The target is the LPS export ABC transporter periplasmic protein LptC, from Betaproteobacteria.

Target sequence: MQATYRLYPIIAVALLAAASIWLERLTREPDSVAAPSANTAPDFIAEQTRIVGFGKDGRQRYALVAERMTHYPDTDITQVEHPRLEITSGERLLEIRANQGEVSAGGERVDFSGKVEAQREGDPGQVGMTFAAEQLAVWPEEHRAESTVPVRLTQGQTTALANGLRADNLFGTLDLIGQARVNIPRRQGNTP

Starting minibinder sequence: GLHDYDDSMEVDAESIRIDFKNPSLIAKINGEYYFLKLVMDKDDDKFDSEDNEKAIAAMLAAN

Here is the predicted structure of the unmutated complex.
């Protein structure tokens, strides 16, 4: 018993020394942590979220709803999945939907892509307008939008096609750019 | 160009500006601008094409 009892302190010291050496090796591996510069990880991910913007009068100017929003701090860009942007000016509502979007730093611009569809309420006595394209850039505060890809617009049975678009005043004024084509159905029975 | 069909009218242009509030259309065709006043009918979801046809015909006759 005594020989065994005197051996335990020596074994304990040896194990402590070995653990210390092993721990030092673990803490001295800084080369496994040497490359954080390539990290572009997001700082938050939100699901089923709503962002609202207010005007100087305290009224809601726009709302952005998405299934997922992912913010990247390096670029201050927010990626959005299945976004729906609603912009209101006076009594007029413009709604924009797409498969994905990218909100710029500061929220000044939203780039929509993938089956972009927009709808603007008509003025009294008019049907609303619809828009379809694969891409649309929107400046919500400026009530401005642009597309550099083929676009299709409809209002009632009037249809328009072009290779690009500039829109102002919540799609109240449109510039159809590049091989623009508008088809206007004829109303029968009217006399001058 | 401007194309007059039996049941519709078609405008082909380098660019087309549309104003829905004061309904009008401006087409740029071969570097020249053509104006079309769109007449809205309260009982119809279409632009009134009869007045537009007259405006287009007047523009073509003037050219």
């Amino acid at each position: 018993m005594q020989a065994t009892y005197r051996l335990y302190p020596i074994i304990a010291v040896a194990l402590l020394a070995a653990a210390s050496i092993w721990l030092e090796r673990l803490t001295r591996e800084p080369d496994s942590v040497a490359a954080p510069s390539a990290n572009t990880a997001p700082d938050f991910i939100a699901e089923q979220t709503r962002i609202v913007g207010f005007g100087k009068d305290g009224r809601q100017r726009y709302a952005l709803v998405a299934e997922r929003m992912t913010h990247y701090p390096d670029t201050d860009i927010t990626q959005v999945e299945h976004p729906r942007l609603e912009i209101t000016s006076g009594e007029r509502l413009l709604e924009i939907r797409a498969n994905q979007g990218e909100v710029s730093a500061g929220g000044e611009r939203v780039d929509f892509s993938g089956k972009v569809e927009a709808q603007r309420e008509g003025d009294p006595g008019q049907v609303g307008m619809t828009f379809a394209a694969e891409q649309l850039a929107v400046w919500p505060e400026e009530h401005r939008a642009e597309s550099t890809v083929p676009v299709r617009l409809t209002q009632g049975q009037t249809t328009a096609l072009a290779n690009g678009l500039r829109a102002d005043n919540l799609f109240g004024t449109l510039d159809l750019i590049g091989q623009a084509r508008v088809n206007i159905p004829r109303r029968q029975g009217n006399t001058p | 160009g401007l194309h007059d069909y039996d049941d519709s009218m078609e405008v082909d242009a380098e660019s087309i500006r549309i104003d829905f509030k004061n309904p009008s259309l401006i087409a740029k065709i071969n570097g020249e601008y053509y104006f079309l006043k769109l007449v809205m009918d309260k009982d119809d979801d279409k632009f009134d094409s009869e007045d537009n046809e007259k405006a287009i015909a007047a523009m073509l006759a003037a050219n």

Every structure and binding outcome here came from prediction, not measurement.

## Round 1: E53D

E53D shortened an acidic side chain in the binder's helix that had no lasting contact with the target. The substitution was computed to be neutral, and the starting design remained the current lead. D53 made no lasting contact either, so the interface probably had little reason to change.

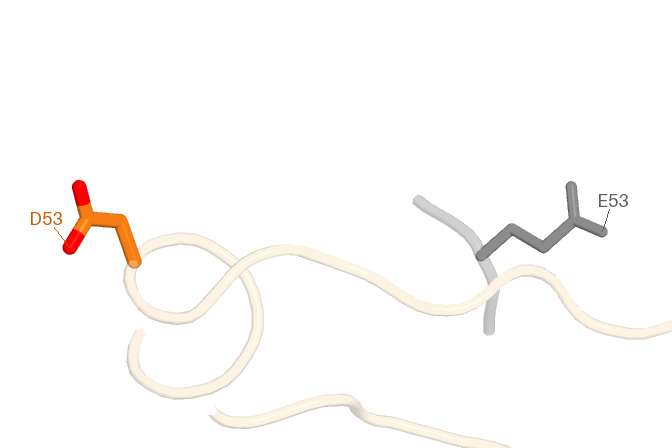
E53D with the old binder overlaid on the new pose, the old side chain gray and the new orange; target residues, blue in other close-ups, are too distant to appear. Dashes in these pictures mark polar contacts in a single prediction; the text counts only contacts that most of the models share.

## Round 2: E10H

Binder E10, on the strand that paired with the target's sheet, lay against target R181 and formed a salt bridge with it. E10H was predicted to leave binding about the same and was not kept. The histidine leaned on target N183 instead, while binder Y5 lost its hydrogen bond to target R186 and binder F20 drew away from target M129. The salt bridge seemed dispensable, perhaps because binder D12 also paired with R181.

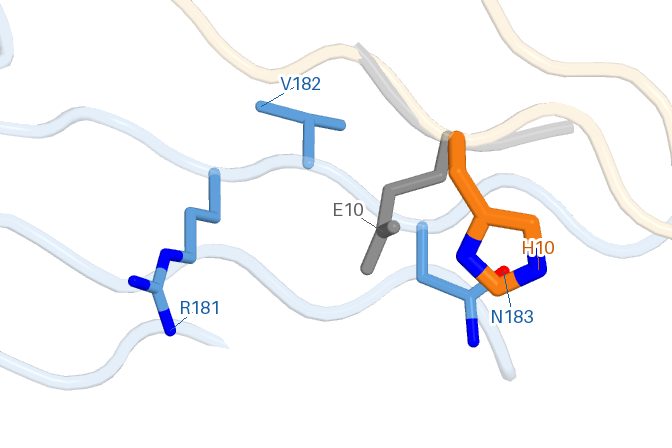
E10H with target R181, V182 and N183.

## Round 3: D19L

Farther along that strand, D19L replaced an aspartate that only grazed target G172 and T173. It was predicted to impair binding severely and was discarded. The binder could no longer be placed on the target with confidence. Such faint contacts did not explain the loss, though the aspartate may have helped shape the adjoining loop, which carried binder F20.

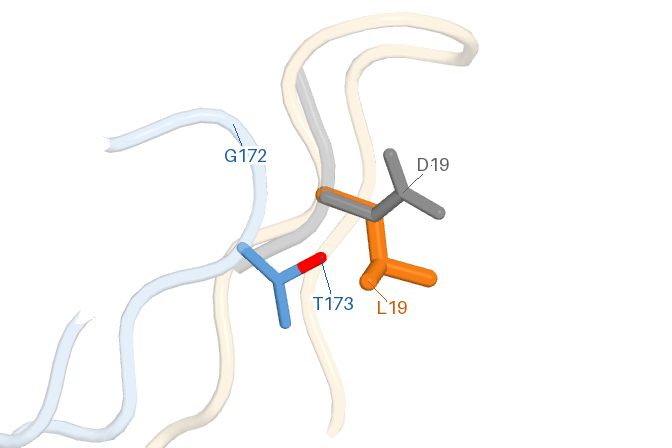
D19L beside target G172 and T173.

## Round 4: V11I

V11I added a methyl group to a strand residue whose backbone was hydrogen-bonded to that of target V182. Predicted binding was essentially unchanged, so valine stayed. Isoleucine preserved the bond, although binder I16 lost its packing against target R181. Both side chains are β-branched and suit a strand, which was probably what mattered here.

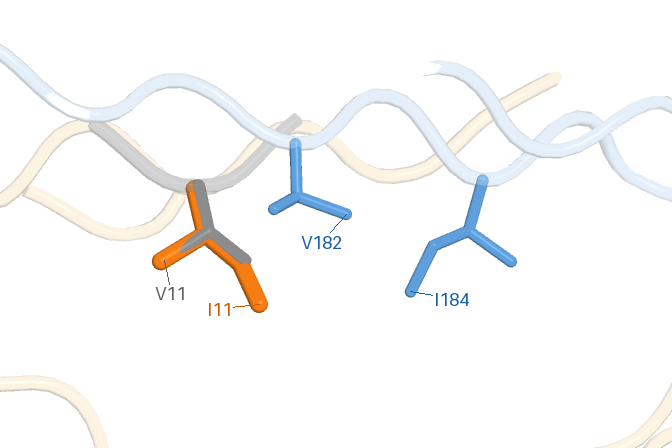
V11I with target V182 and I184.

## Round 5: L25I

Binder L25, on the third strand, rested against target V182. L25I was computed to be unfavorable, and the current lead stood. No reliable pose emerged, so the new contacts could not be read. The two isomers are similarly hydrophobic, which suggested a problem of shape, with a branch nearer the backbone fitting less well.

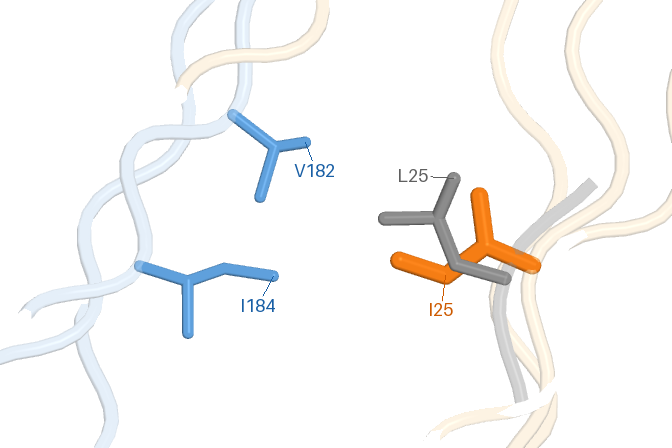
L25I near target V182 and I184.

## Round 6: D48M

D48M put a flexible, nonpolar side chain at a loop position that had no stable target contact. The computed effect was negligible, and the substitution was left behind. M48 brushed target P185 and R187, binder K42 gained packing and a backbone hydrogen bond with target G125, and binder D45 settled against target G156. These extra contacts apparently brought no net benefit.

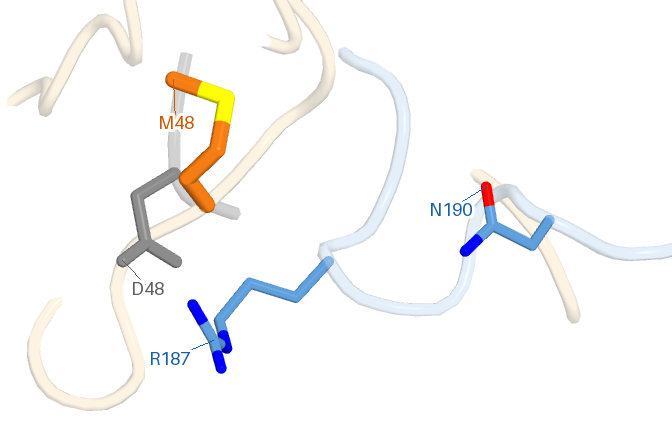
D48M with target R187 and N190.

## Round 7: E53W

E53W placed a bulky aromatic ring on the helix, where glutamate had not engaged the target. It was predicted neither to boost nor to diminish binding and was not adopted. W53 found no steady partner. Elsewhere, binder D48 gained a salt bridge to target R187, and binder L25 lost contact with target V182. With both aspartate and tryptophan tolerated, position 53 appeared to lie outside the working interface.

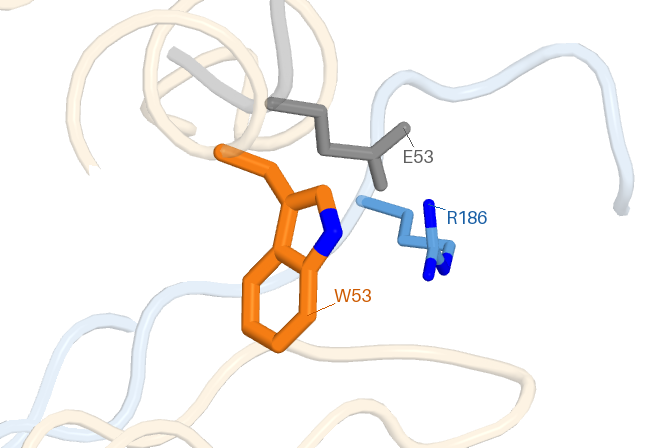
E53W with target R186.

## Round 8: V39Y

V39Y enlarged a binder loop residue that had no persistent contact with the target. This was predicted to boost binding greatly, and the variant became the current lead. The tyrosine made no persistent contact itself, but binder M9 now packed against target R186, and binder F47 against target I184. The benefit was probably indirect, with the ring perhaps settling the loop so that other residues met the target better.

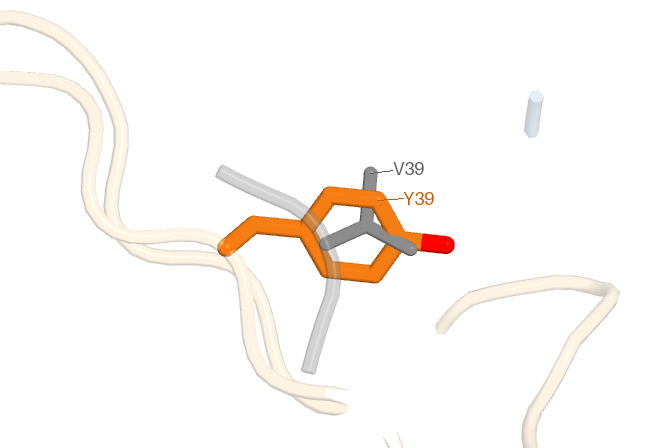
V39Y, with no target residue near enough to be drawn.

## Round 9: M9N

In the current lead, binder M9 shared a backbone hydrogen bond with target I184 and lay against target R186. M9N was computed to be strongly unfavorable, so methionine was retained. The variant had no dependable docked arrangement. Asparagine is shorter, more polar and a poorer strand former, so it may have weakened both the packing and the strand pairing.

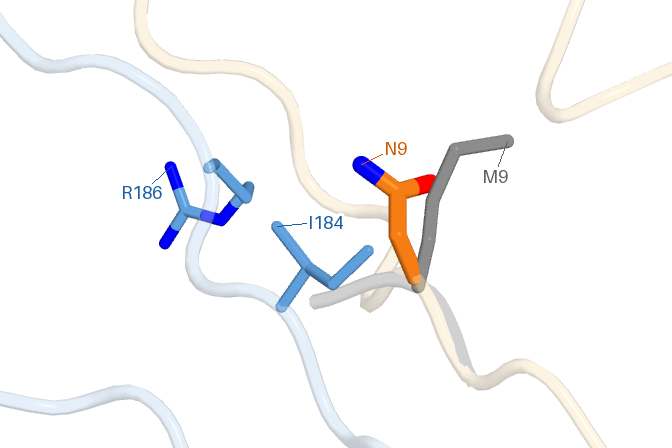
M9N with target I184 and R186.

## Round 10: D6Y

D6Y changed a residue in the binder's N-terminal loop that made only glancing contact with target R186. It was predicted to diminish binding sharply and was dropped. Tyrosine touched R186 just as lightly, and binder S8 lost its hydrogen bond to target N183. The ring may have disturbed the approach to the pairing strand, although the contacts hardly accounted for so large an effect.

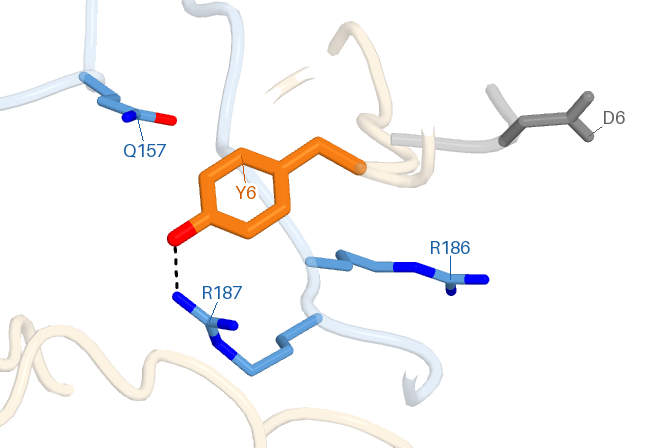
D6Y with target Q157, R186 and R187, the old binder overlaid on the new pose.

## Round 11: D45L

Binder D45, on the fifth strand, skimmed target Q157 and R187. D45L was predicted to improve binding greatly and joined V39Y in the current lead. L45 packed against target T158 and made a backbone hydrogen bond to it. Binder I18 and L38 gained packing against target V182 and I184 respectively, and the backbone of binder D6 bonded to target R186, though binder M9 lost its packing there. Trading a charge for a nonpolar side chain may have let this strand sit closer and improved the fit more widely.

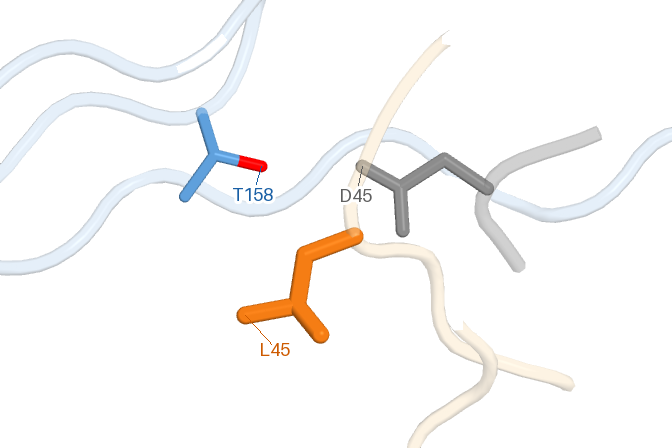
D45L with target T158, the old binder overlaid on the new pose.

## Round 12: F47E

On the same strand, binder F47 lay across target I184, P185 and R186 and formed backbone hydrogen bonds with P185 and R187. F47E was computed to be highly unfavorable and was not carried forward. Glutamate held none of those contacts, and binder I18, Y39 and M40 lost their packing against target V182, R187 and Q126 respectively. The ring probably anchored this strand on a nonpolar patch, a job an acid could not do even with arginines nearby.

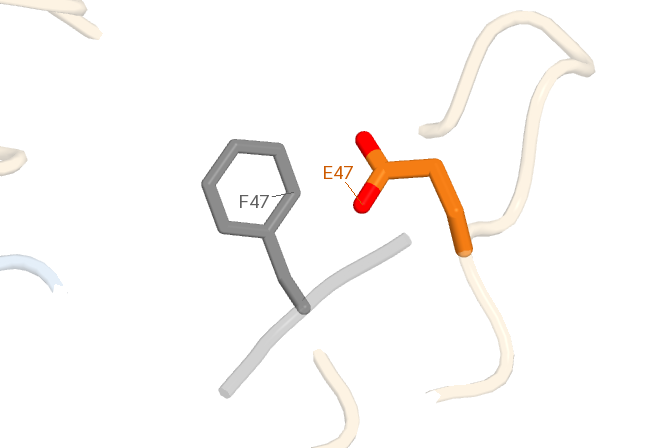
F47E with the old binder overlaid on the new pose and no target residue within drawing range.

## Round 13: D44G

D44G removed a loop side chain that packed against target G156, Q157 and P185 and hydrogen-bonded to the backbone of Q157 and T158. The substitution was computed to be favorable and entered the current lead. G44 only lightly touched target V127 and Q155, while binder L45 gained a backbone hydrogen bond to Q155 and lost its packing against T158. Glycine's flexibility may have allowed a backbone arrangement worth more than the aspartate's contacts.

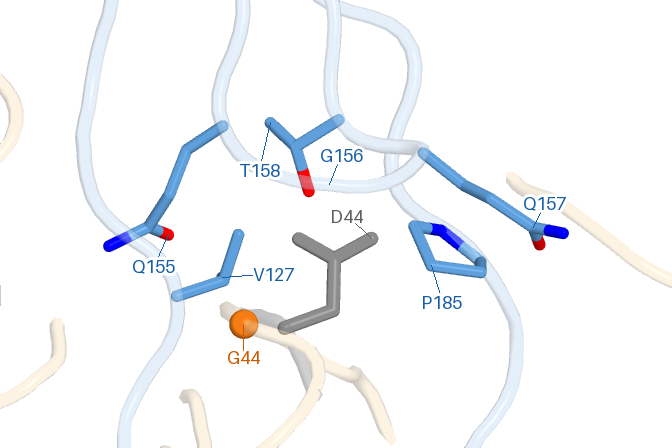
D44G among target V127, Q155, G156, Q157, T158 and P185.

## Round 14: D6P

By now binder D6 made a backbone hydrogen bond to target R186, and D6P replaced its acid with a rigid ring. Predicted binding held level, leaving the current lead unchanged. Proline kept the bond. The negative charge therefore seemed unnecessary in this background, and tyrosine's earlier penalty may have reflected bulk or loop geometry.

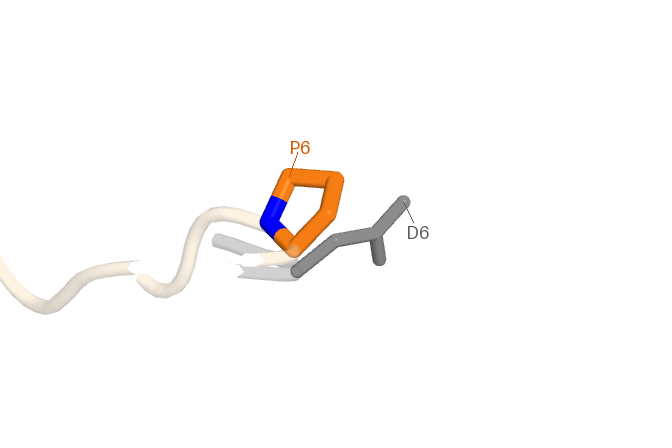
D6P, with no target residue close enough to show.

## Round 15: D12E

D12E lengthened an acid on the pairing strand that both packed against target R181 and formed a salt bridge with it. It was computed to make little difference, and aspartate stayed. Glutamate maintained both interactions, presumably because the flexible arginine could accommodate either length.

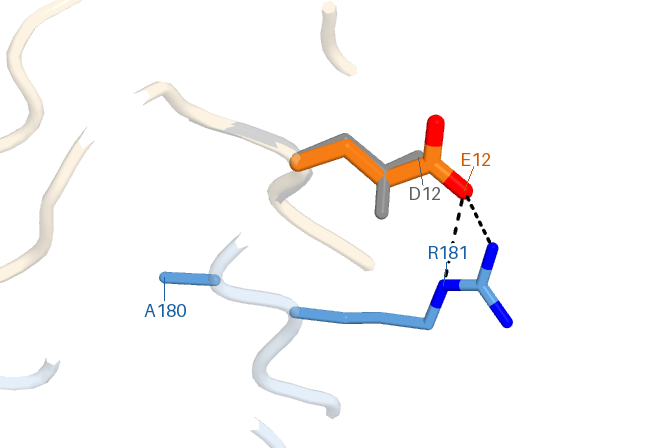
D12E with target A180 and R181.

## The final design

The best design carried V39Y+D44G+D45L, which together were predicted to improve binding greatly over the start, with a confidently modelled interface.

Final sequence: GLHDYDDSMEVDAESIRIDFKNPSLIAKINGEYYFLKLYMDKDGLKFDSEDNEKAIAAMLAAN

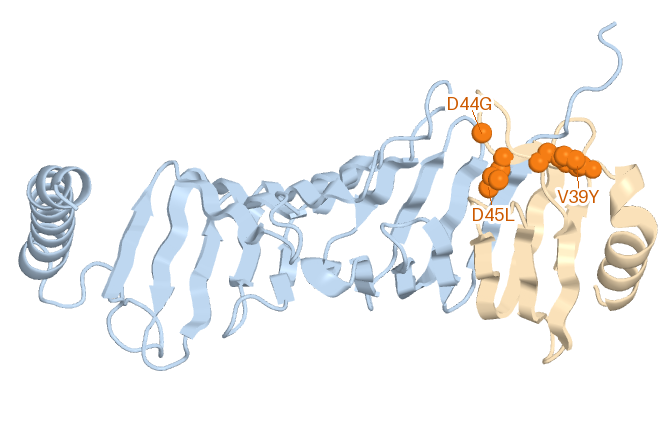
The final complex, with the target pale blue, the binder pale orange and the side chains that differ from the start as orange spheres.

## What LptC wants from a binder

The predictions favored a binder that extended the target's sheet, with binder residues 7 to 20 pairing along target G172 to R186. Nonpolar side chains accompanied that pairing: binder I16, I18 and L25 gathered around target V182, and binder F20 met target M129, Q155 and L174. Leucine was preferred to isoleucine at binder position 25, and methionine to asparagine at 9, while 11 accepted valine or isoleucine. Binder D4, D12 and R17 complemented the charges of target R186, R181 and D175 respectively, and either acid served at 12.

In the binder's second contact region, the predictions favored tyrosine at 39, flexible glycine at 44, nonpolar leucine at 45 and the phenylalanine ring at 47 against target I184 and P185. They disfavored the acids tested at 44, 45 and 47, as well as leucine at 19 and tyrosine at 6, while binder positions 10, 48 and 53 tolerated the substitutions tried. Sparse contact was no assurance that a position was free to vary, since some of the largest predicted effects arose at residues that had scarcely reached the target.